The target was a DUF1937 family protein from Rhodobaca bogoriensis.

Target sequence: MMPVAAVMSRVRDLPASPLVHWGATPAHVARFCRGRLAYLASPVTTRAATEAAQGDAGWYILERLALECALDMDALAQAGVSAVSPVAQALSMIRARGRSDILHGPMGLLDRDGWMRWGAPLLRVSSAVVVADRPGWAESRGVAAEVDYALSVNMMVFFAPARPEALG

Starting minibinder sequence: MTDQERRTDPGNPDSPFNPALFPGLSPRLQARYEMALDAGRSAETEEDLREAEAYARLLAELVEARR

Predicted complex (target, then binder):
């Protein structure tokens, strides 16, 4: 296990950067993104892997994560932010397949790289990234990669979670 | 003219949004500039206005570094 969370390794040296906003509410995001597209970054694959390792059924994991993504998207929508969530869309597609094993195999719930490749065009056309305040956000390699891309193209990143101080 | 209007006026040479600071913007950087300017003009607090200005200054520094 890495001692520094994957997402924090991308932003630890940027404490005052105008690209990085912590504790951002949907209203804060709207002040920059009204009329523009936001990309919702969610730590779904990391969390799904953890819950599956604990024995949770794949369909239960899928339905809980889909609800959480929908709630995060709805909060943005109610603030007037148009957002895309590749995770929410991926969960919908996996659900539509109707297979008993939704976790494994190509484009299954645990296929981080497959879904990242599929969703890359959605990230590239977005104006900002919003990182959901959901368990596992700081450890998510997928979220870290999305944040890294955003910073590399001078895209604003709005972290819904508060900035972790030191180890706090 | 309010302080906010002056600070976000592209015609004001002291504004961080002065177009002279942004020669030759790529379409991507042009979109970033427009986003920052819109945020500044619609800012409801001094802090939001300063955030928009800081973003504009970062973009201007990137443009200058590429010359």
């Amino acid at each position: 296990m890495m001692p520094v969370a994957a997402v924090m390794s991308r932003v630890r040296d940027l404490p005052a950067s105008p690209l990085v906003h912590w504790g951002a509410t949907p209203a804060h995001v709207a002040r920059f993104c009204r009329g523009r597209l936001a990309y919702l970054a969610s730590p779904v694959t990391t969390r799904a892997a953890t819950e599956a390792a604990q024995g949770d059924a794949g369909w239960y994991i899928l339905e809980r994560l889909a609800l959480e993504c929908a709630l995060d998207m709805d909060a943005l929508a109610q603030a007037g932010v148009s957002a895309v969530s590749p995770v929410a869309q991926a969960l919908s597609m996996i659900r539509a397949r109707g297979r008993s094993d939704i976790l494994h195999g190509p484009m299954g719930l645990l296929d981080r790289d497959g879904w990242m490749r599929w969703g890359a065009p959605l990230l590239r056309v977005s104006s900002a990234v919003v990182v959901a305040d959901r368990p596992g956000w700081a450890e998510s390699r997928g979220v870290a990669a999305e944040v890294d891309y955003a910073l590399s193209v001078n895209m604003m990143v709005f972290f819904a979670p508060a900035r972790p101080e030191a180890l706090g | 003219m309010t302080d906010q209007e002056r600070r976000t006026d592209p015609g004001n040479p002291d504004s961080p949004f002065n177009p002279a600071l942004f020669p030759g913007l790529s379409p991507r950087l042009q979109a970033r500039y427009e986003m920052a300017l819109d945020a500044g003009r619609s800012a409801e607090t001094e802090e939001d206005l300063r955030e928009a200005e800081a973003y504009a200054r970062l973009l201007a520094e990137l443009v200058e570094a590429r010359r």

All structures and effects on binding described here were computed predictions, and none was measured.

The first mutant changed Met35 to Asp in the binder's second helix and ranked far worse than the starting design, which remained the template. Methionine had packed against target Phe32, Arg36 and Met156, whereas the mutant could not be placed reliably on the target. A short, charged side chain probably suited this largely nonpolar patch poorly, even with an arginine nearby.

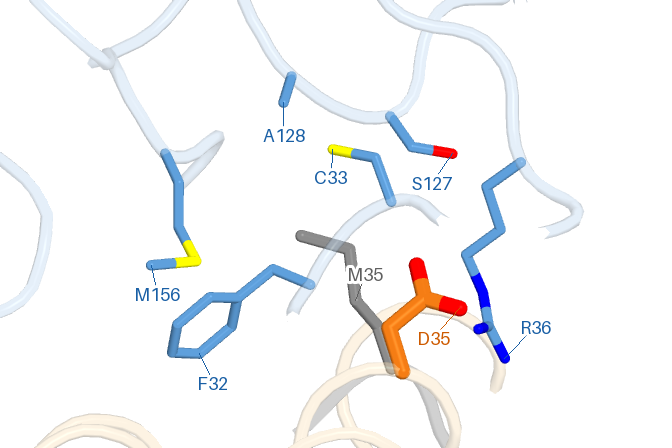
Met35 to Asp, laid onto the template's pose near target Phe32, Arg36 and Met156, with the old side chain gray, the new one orange and target residues blue. Here and below, any dashes link polar atoms that lie close in one sampled model; the text counts only contacts that most of the models share.

Glu34 to Phe, in the same helix, ranked worse and was dropped. Both side chains only grazed target Arg36, so the ring gained nothing, and binder Ala54 lost its packing on target Pro18. Removing a negative charge near the arginine may have contributed.

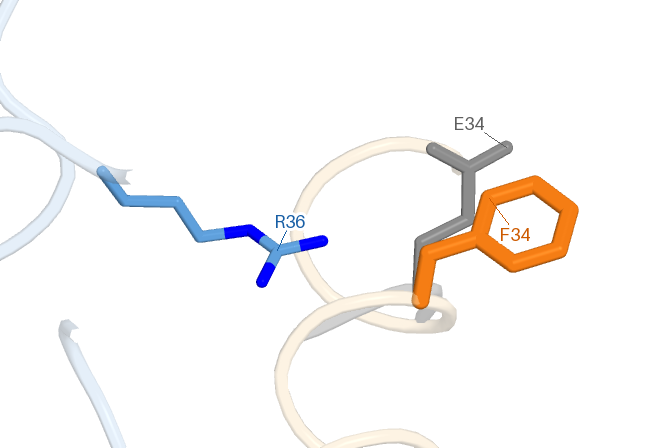
Glu34 to Phe, with target Arg36.

Shortening Leu58 to Val in the binder's third helix gave a mutant that ranked far worse. Valine still met target Pro18 and Leu19, as leucine had, but binder Glu51 no longer packed on target His21. The contacts hardly explained so large a drop, although valine has less reach and is less favorable in helices.

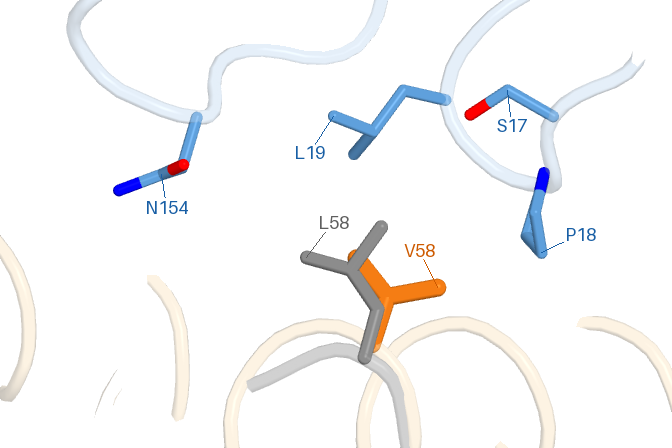
Leu58 to Val, with target Pro18 and Leu19.

With Ala52 changed to Arg, also in the third helix, the design ranked far worse. Alanine had lain at the edge of target Phe32, and the mutant had no dependable binding position. A long, positive side chain may have crowded that ring or been repelled by target Arg31.

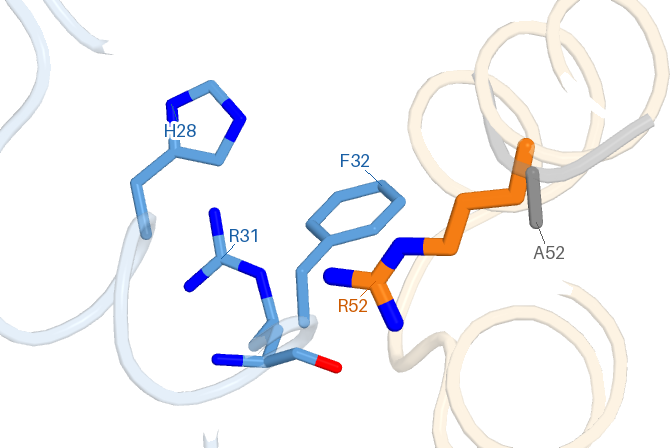
Ala52 to Arg, laid onto the template's pose near target His28, Arg31 and Phe32.

Ala31 to Glu, in the second helix, ranked better and became the template. Alanine had made no lasting contact, but glutamate packed against target Arg36 and hydrogen-bonded to target Ser127. Its length and negative charge plausibly suited this polar, positive spot. Elsewhere, binder Met35 reached target Ser127, binder Ala39 reached target Arg31 and binder Glu51 hydrogen-bonded to target His21, while binder Arg28 left target Val153.

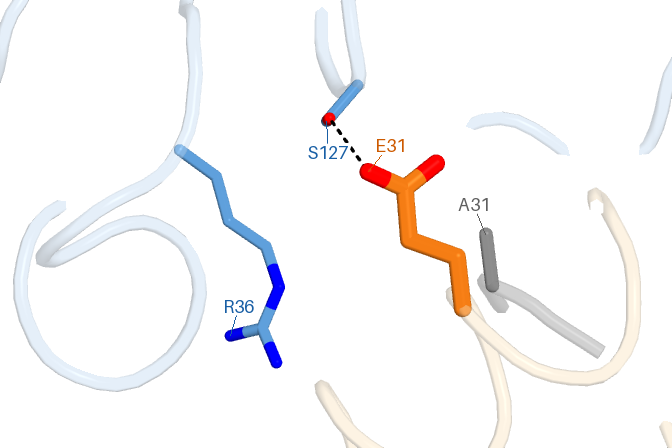
Ala31 to Glu, with target Arg36 and Ser127.

The mutant carrying Leu59 to Phe, in the third helix, ranked far worse than this new template. Neither side chain touched the target consistently, so the effect seemed indirect. Binder Tyr55 lost its hydrogen bond to the backbone of target Asn154 and gained packing on target Pro18, which binder Ala54 lost. The larger ring may have shifted how the helix sat.

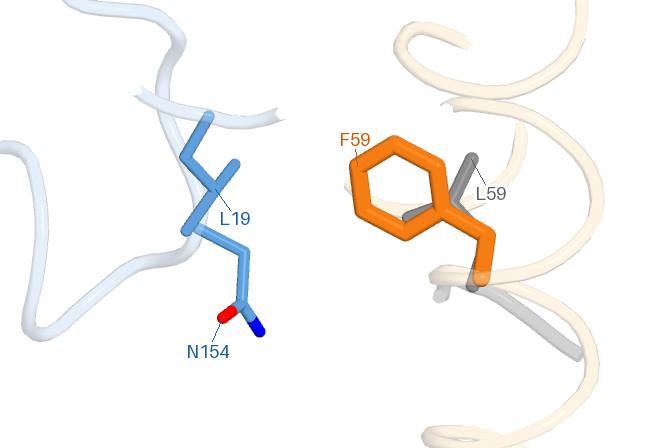
Leu59 to Phe, with target Leu19 and Asn154.

Ala43 to Ser, in the loop between the second and third helices, left the ranking about level and was not kept. Alanine had only brushed target Arg31. Serine hydrogen-bonded to it, as did the backbones of binder Ala39 and Asp48. These added bonds brought no clear predicted benefit, perhaps because water competes well for such partners.

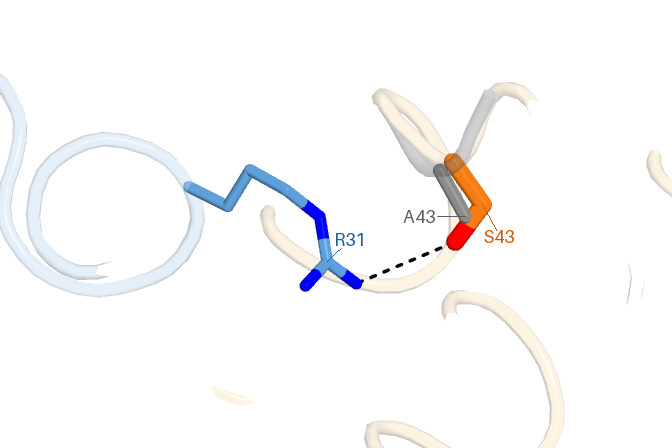
Ala43 to Ser, with target Arg31.

Reversing a charge in the third helix, Asp48 to Lys, ranked far worse. Aspartate had packed against target Arg31 and formed a salt bridge with it, and the mutant found no convincing placement. The substitution removed that pairing and presumably set like charges against each other.

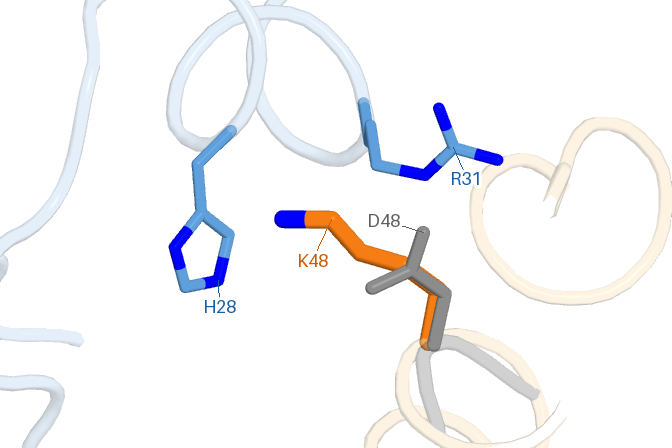
Asp48 to Lys, laid onto the template's pose near target His28 and Arg31.

Ala39 to Glu, in the second helix, ranked far worse. Alanine had rested against target Arg31 and Phe32, while the mutant's position on the target was uncertain. Despite the neighboring arginine, a carboxylate was probably costly to bury beside the aromatic ring.

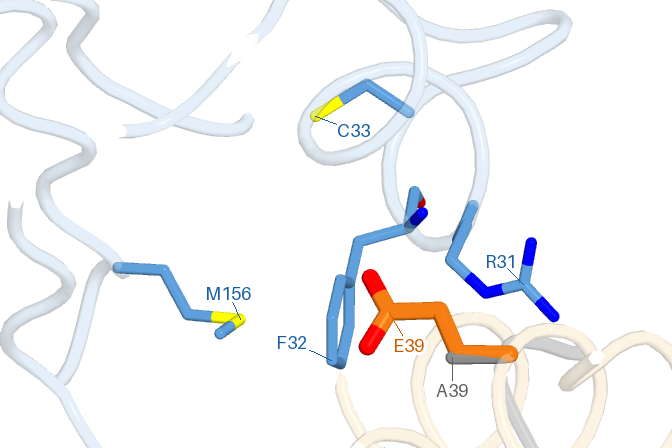
Ala39 to Glu, laid onto the template's pose near target Arg31, Phe32 and Met156.

At the same position, Ala39 to Gly ranked about the same as the template and was not adopted. A backbone-to-backbone hydrogen bond with target Arg31 replaced alanine's packing. Binder Ser42 and Ala52 gained packing on target Arg31 and Phe32, respectively, while binder Met35 lost it on target Phe32, Asp48 on target Arg31 and Glu51 on target His28. The gains and losses apparently balanced.

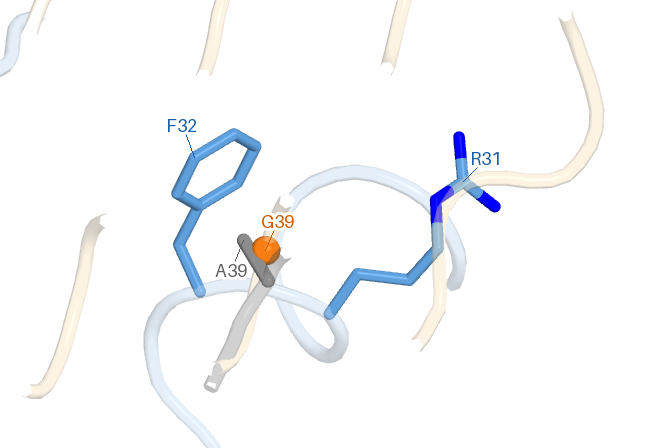
Ala39 to Gly, with target Arg31 and Phe32.

Changing Asp48 to Leu produced a mutant that ranked far worse. Leucine could not replace the salt bridge to target Arg31, and no reliable complex emerged. Since a neutral side chain also fared badly, losing the acidic partner seemed enough to account for both results at this position, without invoking repulsion.

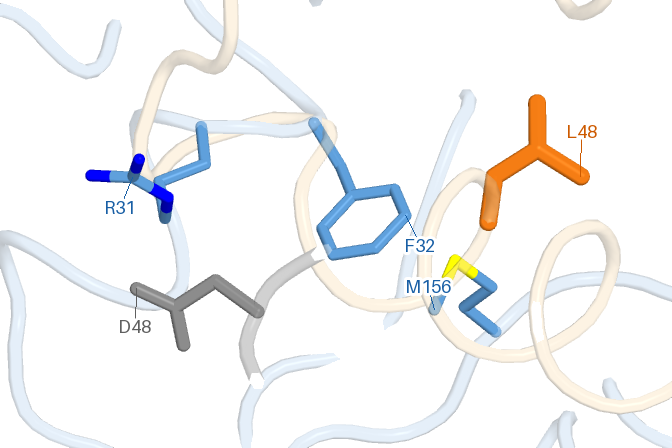
Asp48 to Leu, laid onto the template's pose near target Arg31 and Phe32.

Ala36 to Gln, in the second helix, ranked far worse. Alanine had made only glancing contact with target Phe32, yet the mutant could not be positioned with confidence. As at binder position 52, a small residue near this ring may have been needed to leave room for it.

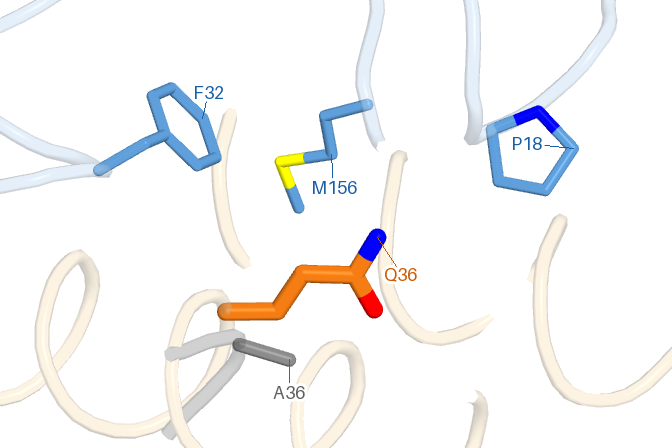
Ala36 to Gln, with target Pro18, Phe32 and Met156.

When binder Arg32 in the second helix was changed to Ile, the mutant ranked far worse. Arginine had packed on target Asn154 and hydrogen-bonded to the backbones of target Val153 and Asn154. Isoleucine packed on target Leu19, Met155 and Met156 instead, and binder Arg28 and Leu29 gained packing on target Asn154. Binder Met35 lost target Ser127, and binder Glu51 lost target His21. The new packing apparently could not replace the backbone hydrogen bonds, which may have held the helix in register.

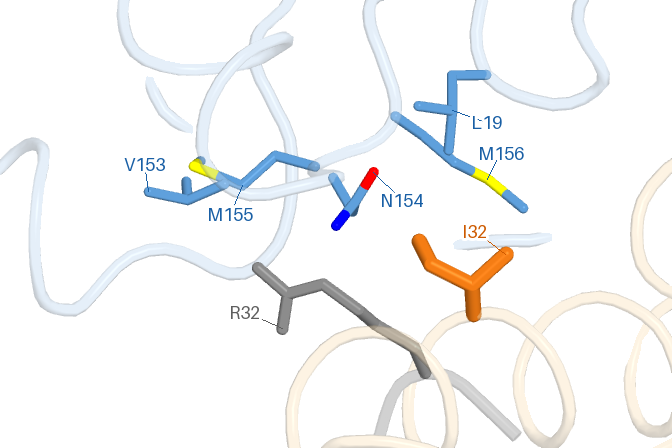
Arg32 to Ile, with target Val153, Asn154, Met155 and Met156.

Ala39 to Ile ranked better and was carried forward alongside Glu31. Where alanine had touched target Arg31 and Phe32, isoleucine packed on target Phe32 and Met156. Binder Arg28 regained target Val153, binder Asp48 shifted its packing from target Arg31 to Phe32, and binder Met35 lost target Phe32 and Ser127. Together with the glycine and glutamate results, this suggested a site that tolerated small residues, rewarded hydrophobic bulk and disfavored a buried negative charge.

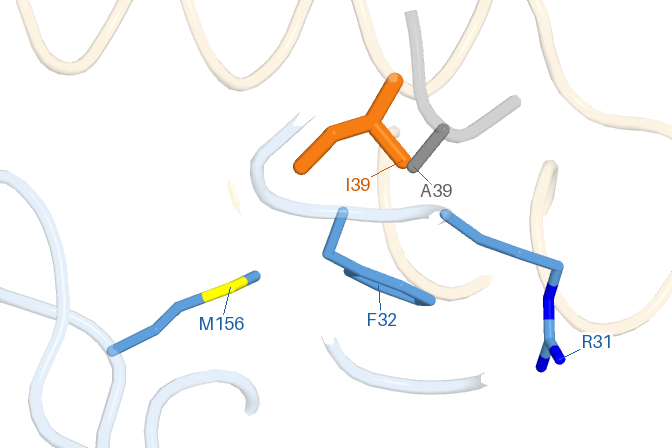
Ala39 to Ile, with target Arg31, Phe32 and Met156.

Met35 to Asp, repeated on the updated template, ranked far worse. Methionine now packed only on target Arg36, but the aspartate mutant again lacked a trustworthy placement. Isoleucine at position 39 had evidently not made it dispensable, perhaps because methionine still filled space where a charge was unwelcome.

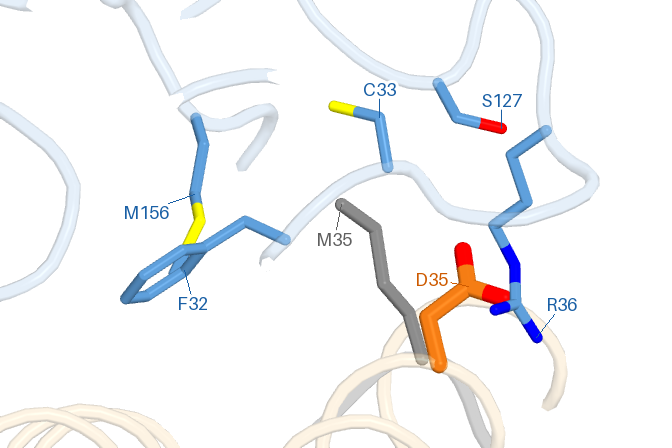
Met35 to Asp, laid onto the template's pose near target Phe32, Arg36 and Met156.

Leu62 to Tyr, in the third helix, ranked better and became the template. Tyrosine packed on target Asn154, as leucine had, and binder Leu58 and Leu59 now reached that residue too. The broad ring may have helped this part of the helix settle against the target loop.

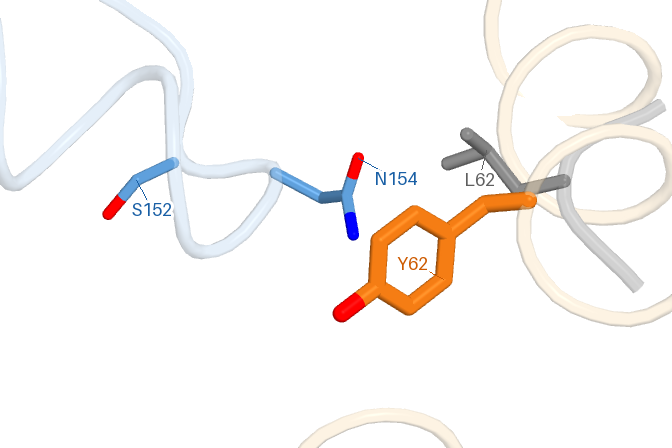
Leu62 to Tyr, with target Ser152 and Asn154.

That mutant was the best overall, combining Ala31 to Glu, Ala39 to Ile and Leu62 to Tyr. It ranked far better than the starting design, and its interface was predicted with confidence.

Final sequence: MTDQERRTDPGNPDSPFNPALFPGLSPRLQERYEMALDIGRSAETEEDLREAEAYARLLAEYVEARR

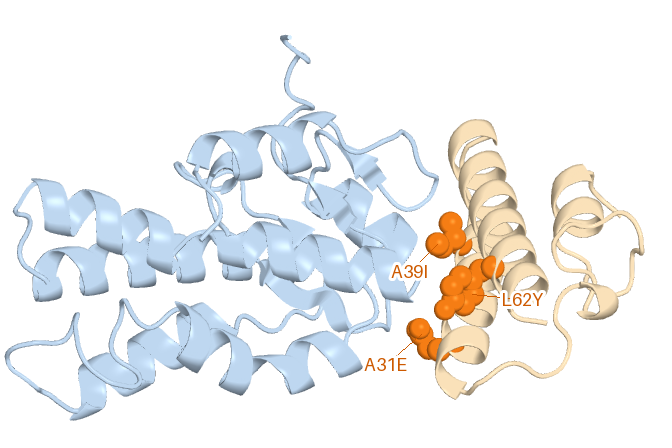
The final complex, with the target pale blue, the binder pale orange and side chains that differ from the start as orange spheres.

For this target, the predictions favored a pair of helices presenting hydrophobic side chains flanked by acidic ones. Binder Ile39 covered target Phe32 and Met156, Met35 lay against target Arg36, and Tyr55 and Leu58 shared target Leu19, with Leu58 also on target Pro18. On the acidic side, binder Asp48 formed a salt bridge with target Arg31, while Glu31 and Asp38 did so with target Arg36. Around target Val153 and Asn154, the models favored backbone hydrogen bonds from binder Arg32 and Tyr55, with an aromatic residue at position 62. Tyr55 and Asp38 were never varied, so their roles rested on contacts alone.

The predictions argued against acidic residues at binder positions 35 and 39, long polar side chains in place of Ala36 or Ala52, and phenylalanine at 34 or 59. They also disfavored shortening Leu58, removing the negative charge at 48, or trading the hydrogen bonds of binder Arg32 for hydrophobic packing.